# Editing a nanobody against FliW

The target was the flagellar biosynthesis protein FliW from an unclassified Helicobacter.

Target sequence: MIFEIVSPILGFEDIKVLELKKIDDFFVNITTNNGLSWTLVNPFVLRKYSFDIPLYAQILLDMQKDSSIEVYCMVVLQNPLEDSKVNFLAPLIFNMYNKKAIQVVFSSLDYPEFAKFQPLKEFVK

Starting nanobody, numbered sequentially along the chain: QVQLVESGGGLVQAGGSLRLSCAASGFTFEDNVMYWYRQAPGKEREWVAAIDEDPSYTEYADSVKGRFTISRDNAKNTVYLQMNSLKPEDTAVYYCYVNDDDHYWGQGTQVTVSA

All structures and binding outcomes described here were computed, not measured.

1. N99Y, in CDR3, ranked worse than the starting design, which remained the template. The binder's Asn99 had hydrogen-bonded through its backbone to the target's Lys21. Tyrosine has the same backbone, so its bulky ring may have been the problem, but the model could not place this candidate reliably.

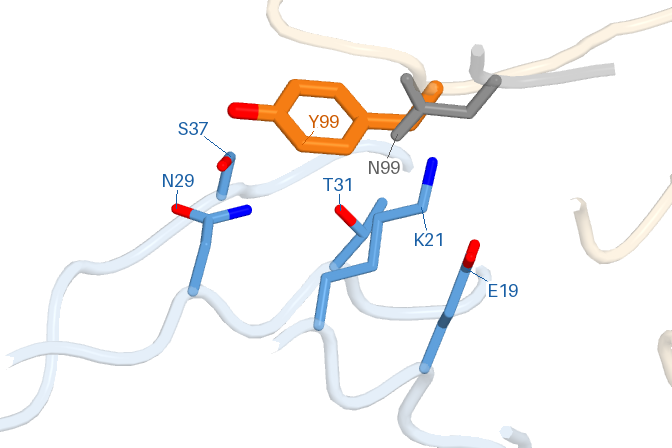
N99Y near the target's Glu19, Lys21 and Thr31, with the old side chain gray, the new one orange and target residues blue. Dashes in these pictures mark polar contacts in a single prediction; the description keeps to bonds found in a majority of the models.

2. V33L, in CDR1, was predicted to bind more weakly. The binder's Val33 had rested against the target's Met1, Ile2 and Glu19. Leucine gave no dependable pose, perhaps because the longer side chain lacked room.

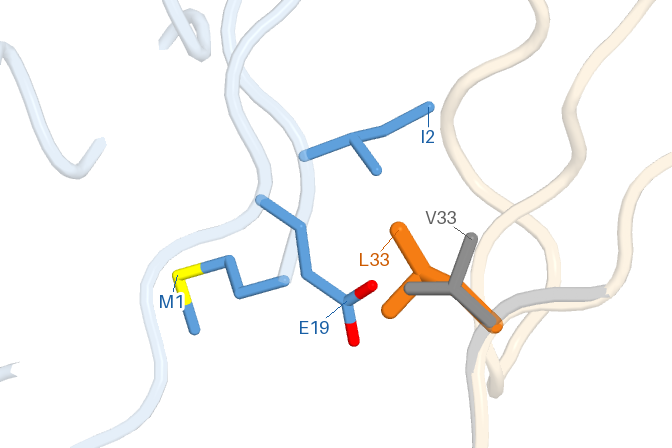
V33L overlaid on the template's pose, beside the target's Met1, Ile2 and Glu19.

3. Y35N/D52E was disfavored by the calculation, and its placement was uncertain. The binder's Tyr35 had lain against the target's Glu19 and hydrogen-bonded to it. Asp52, in CDR2, had touched the target's Ile2, hydrogen-bonded to its backbone and formed a salt bridge with the target's Lys99. Shortening one side chain or lengthening the other could have upset these interactions.

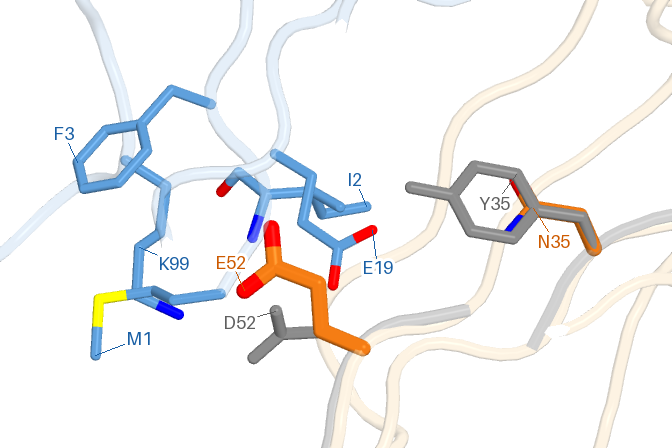
Y35N/D52E overlaid on the template's pose, near the target's Ile2, Glu19 and Lys99.

4. With E53T/N99H, predicted binding was reduced. The binder's Glu53, in CDR2, had hydrogen-bonded to the backbone of the target's Met1, and Asn99 to the target's Lys21. Threonine might not reach as far as glutamate, but with two edits and no trustworthy pose, the cause stayed open.

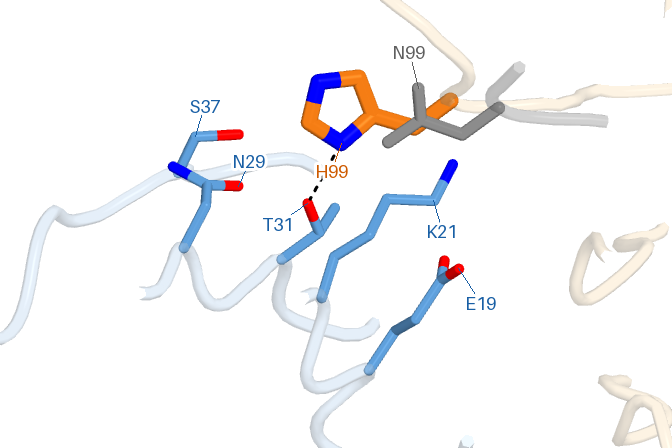
The N99H edit near the target's Glu19, Lys21 and Thr31.

5. D52W was inferior by the score and produced no convincing complex. It put a large, neutral ring in place of the carboxylate that had linked the target's Ile2 backbone and Lys99, a role tryptophan is poorly suited to fill.

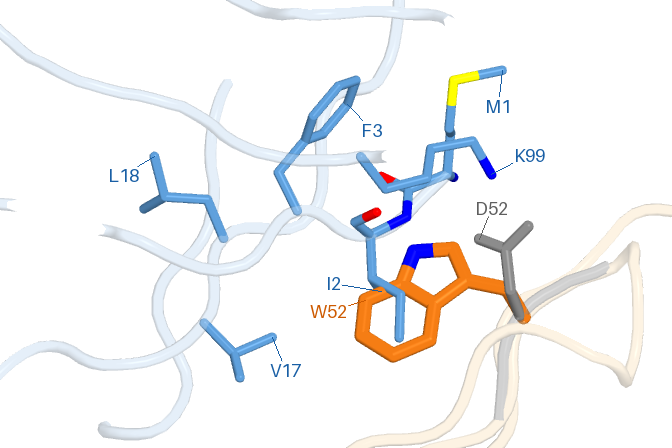
D52W overlaid on the template's pose, among the target's Met1, Ile2, Phe3 and Lys99.

6. V33A was predicted to bind more tightly and became the template. Whereas valine had pressed against the target's Met1, Ile2 and Glu19, alanine only grazed the latter two. Together with the leucine result, this suggested a cramped spot where a smaller residue let its neighbors settle.

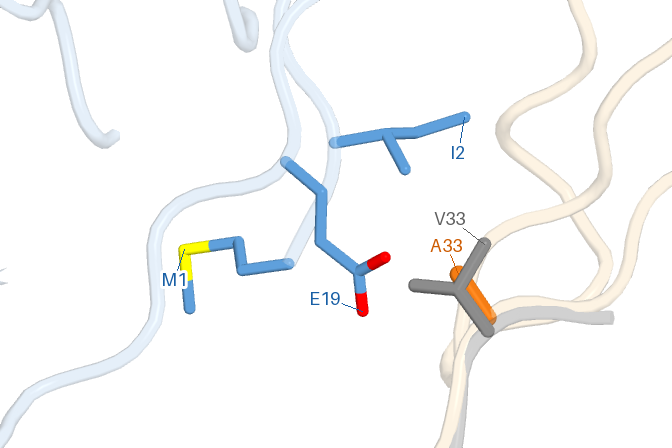
V33A beside the target's Met1, Ile2 and Glu19.

7. E53D ranked worse and was dropped. Aspartate kept the charge but lost the hydrogen bond to the backbone of the target's Met1 and found no lasting partner. The binder's Asp52 gained contact with Met1, evidently without making up the loss. Glutamate's extra methylene probably supplied the necessary reach.

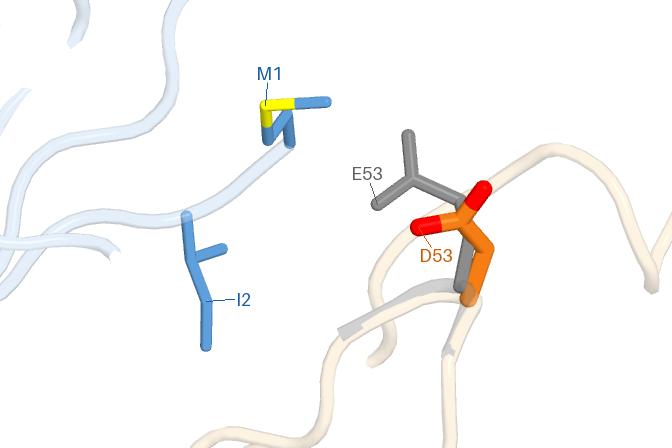
E53D beside the target's Met1 and Ile2.

8. Y97F, in the binder's CDR3, left predicted binding essentially unchanged and was not kept. Neither ring made steady contact with FliW, so removing the hydroxyl appeared to matter little.

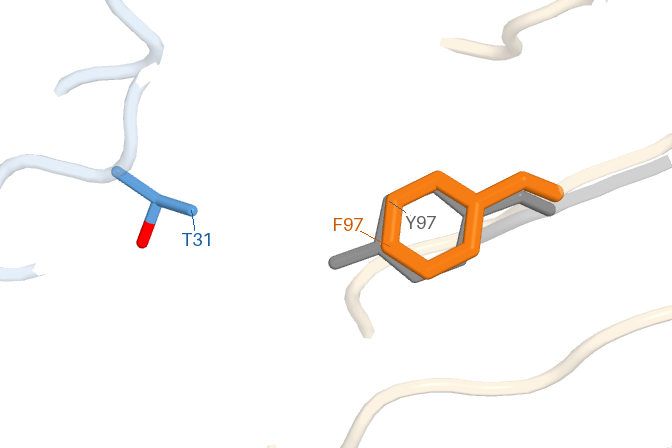
The binder's Y97F edit, shown with the target's Thr31.

9. D52F was strongly disfavored by the calculation, and the model found no reliable pose. Phenylalanine's side chain could replace neither the hydrogen bond to the target's Ile2 backbone nor the salt bridge to Lys99. As with tryptophan, hydrophobic bulk seemed a poor trade for these polar interactions.

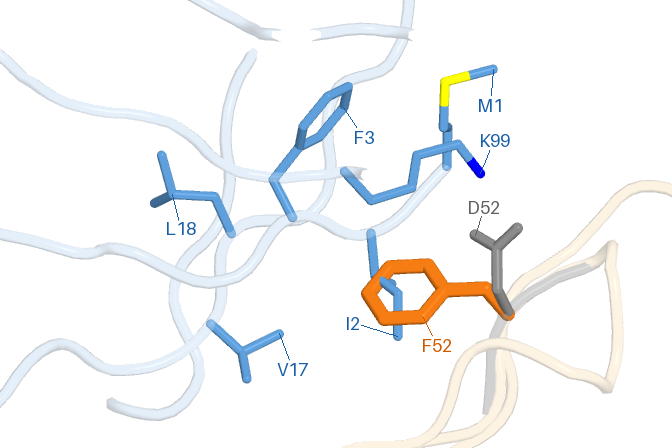
D52F overlaid on the template's pose, among the target's Met1, Ile2, Phe3 and Lys99.

10. Y57V, in CDR2, ranked about level with the template, which was retained. In that template, the binder's Tyr57 hydrogen-bonded to the backbone of the target's Tyr97 and leaned on Lys99. Valine gave up the bond but touched both Ile2 and Lys99, suggesting that nonpolar contact could serve about as well.

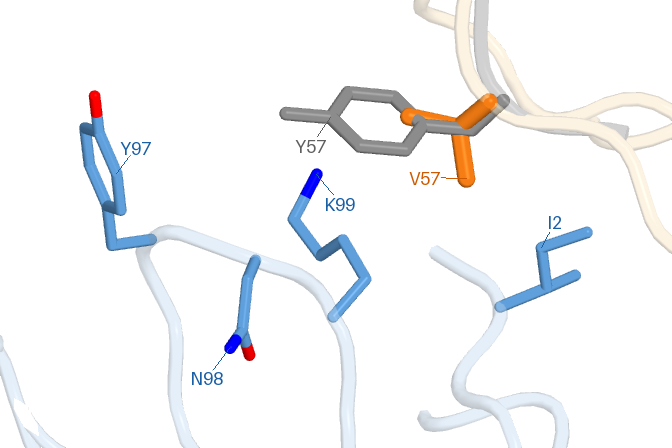
Y57V near the target's Ile2, Tyr97, Asn98 and Lys99.

11. E59Q, in CDR2, was superior by the score and was carried forward. The binder's Glu59 had sat against the target's Glu4 and Val17, bringing two negative charges close together. Glutamine, similar in shape but neutral, preserved those contacts, so the gain most likely came from relieving the repulsion.

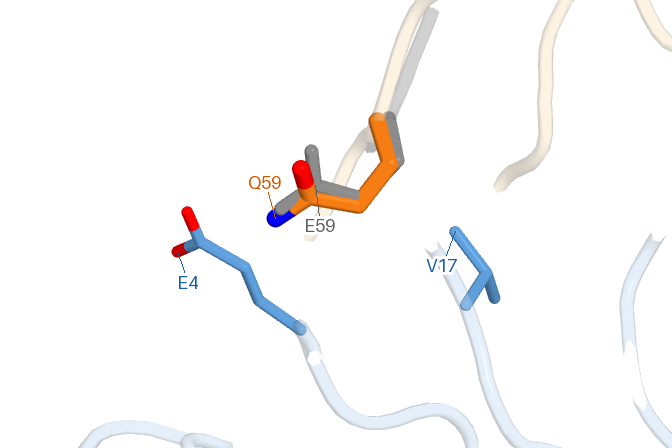
E59Q beside the target's Glu4 and Val17.

12. D52G was predicted to bind far more weakly. Glycine merely brushed the target's Ile2, and both the hydrogen bond to that residue's backbone and the salt bridge with Lys99 disappeared. Excess bulk therefore could not be the whole explanation for the losses at this position.

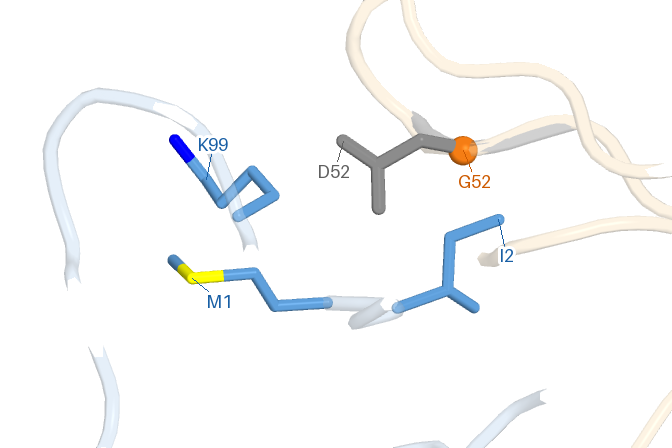
D52G beside the target's Met1, Ile2 and Lys99.

13. D52S also ranked far worse, with no well-defined pose. Serine can form hydrogen bonds, but it is shorter than aspartate and has no charge to pair with the target's Lys99. Being small and polar was apparently not enough.

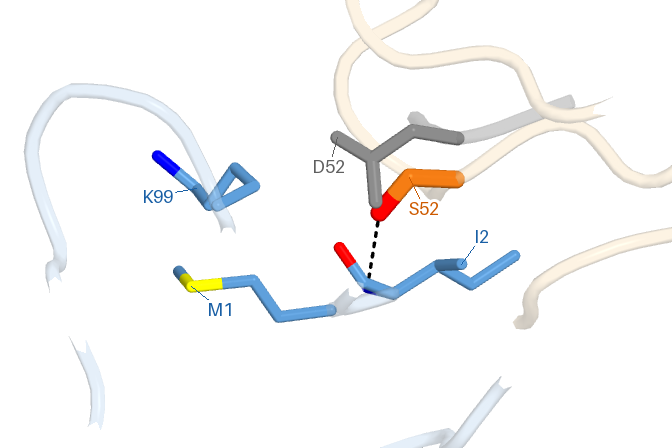
D52S beside the target's Met1, Ile2 and Lys99.

14. For A33N/Q59N, predicted binding was sharply reduced and the complex could not be modelled with confidence. One edit put a larger, polar group where alanine had lightly touched the target's Ile2 and Glu19. The other shortened the side chain that had lain against the target's Glu4 and Val17. Crowding, lost reach or both may have contributed.

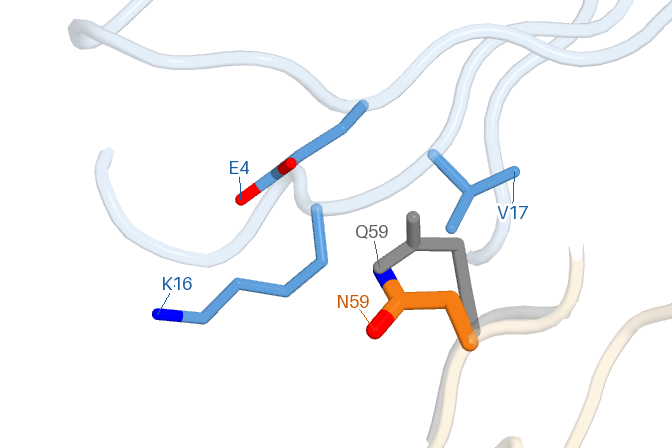
The Q59N edit overlaid on the template's pose, near the target's Glu4, Lys16 and Val17.

15. H103N, in CDR3, was neither favored nor disfavored to any real degree, and the template stood. Histidine had only skimmed the target's Thr31, and asparagine made no persistent contact, as would be expected at the fringe of an interface.

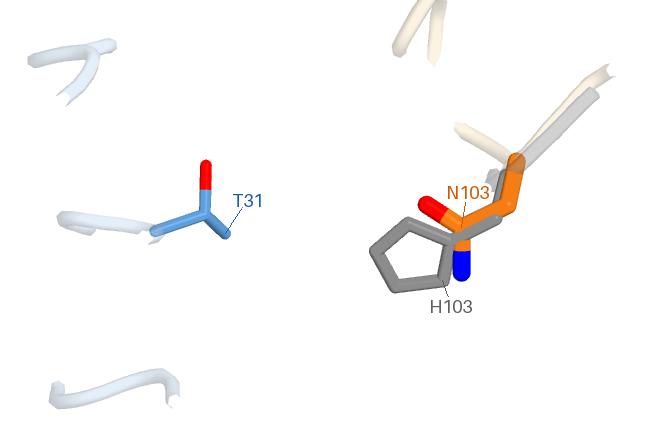
H103N shown with the target's Thr31.

16. Y57F/D100W improved predicted binding and became the template. The binder's Phe57 lost tyrosine's hydrogen bond to the backbone of the target's Tyr97 but stayed against Asn98 and Lys99. In CDR3, Trp100 made only glancing contact with the target's Lys21, as Asp100 had. The contacts did not explain the gain, and neither edit was tested alone.

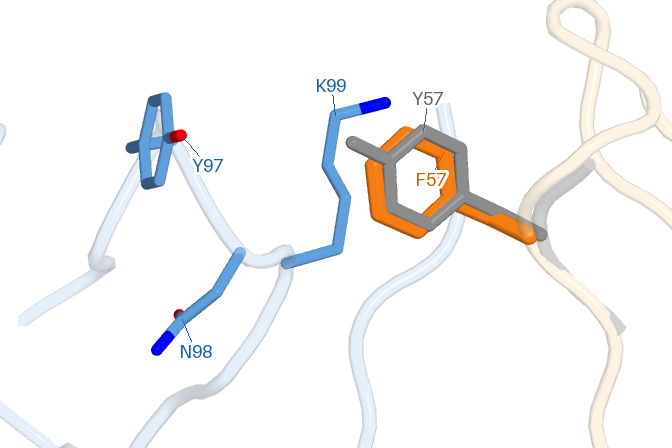
The Y57F edit near the target's Tyr97, Asn98 and Lys99.

17. F57W was far inferior by the score and was discarded. Tryptophan still touched the target's Lys99 but lost phenylalanine's contact with Asn98. Since valine, tyrosine and phenylalanine had all been accommodated here, the double ring may have been too large to seat well.

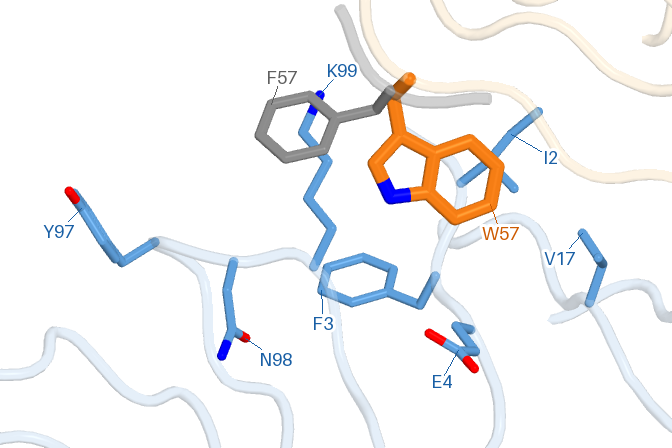
F57W among the target's Ile2, Glu4, Tyr97, Asn98 and Lys99.

The best design overall was candidate 16, carrying V33A/Y57F/E59Q/D100W. It ranked far better than the start, and its interface was predicted with confidence.

Final sequence: QVQLVESGGGLVQAGGSLRLSCAASGFTFEDNAMYWYRQAPGKEREWVAAIDEDPSFTQYADSVKGRFTISRDNAKNTVYLQMNSLKPEDTAVYYCYVNWDDHYWGQGTQVTVSA

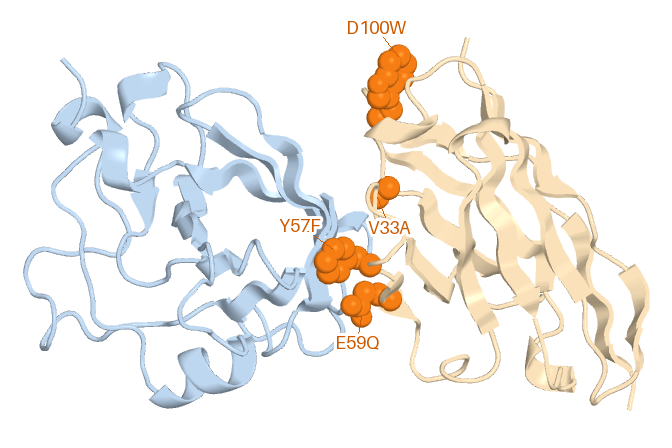
The final complex, with the target pale blue, the binder pale orange and side chains that differ from the start as orange spheres.

On this face of FliW, the predictions favor precise polar contacts and moderately sized side chains. The clearest preference was for aspartate at binder position 52, linking the target's Ile2 backbone and Lys99: large rings, glycine and serine all ranked worse. Next door, Glu53 appeared to need its full length to reach the backbone of the target's Met1.

Around these anchors, the calculations preferred a small alanine at binder position 33 and a neutral glutamine at 59, facing the target's Glu4 and Val17. Position 57 accepted valine or a single aromatic ring against the target's Lys99. Phe57 and Trp100 were favored as a pair, while binder positions 97 and 103 were indifferent to the edits tried.

The rest of the modelled interface rested on hydrogen bonds from the binder's Tyr35 to the target's Glu19, Asn32 to Lys21, and Asn99 to Lys21 and Thr31. In the framework, the binder's Tyr37 bonded to the backbone of the target's Asn33, Trp47 covered Lys16, Val17 and Asn33, and Asp62 formed a salt bridge with Lys16. Of these binder residues, only Tyr35 and Asn99 were edited, and only Asn99 on its own.

The predictions argue against replacing the binder's Asp52, shortening Glu53, adding bulk at 33, or putting tryptophan at 57, tyrosine at 99 or a negative charge beside the target's Glu4.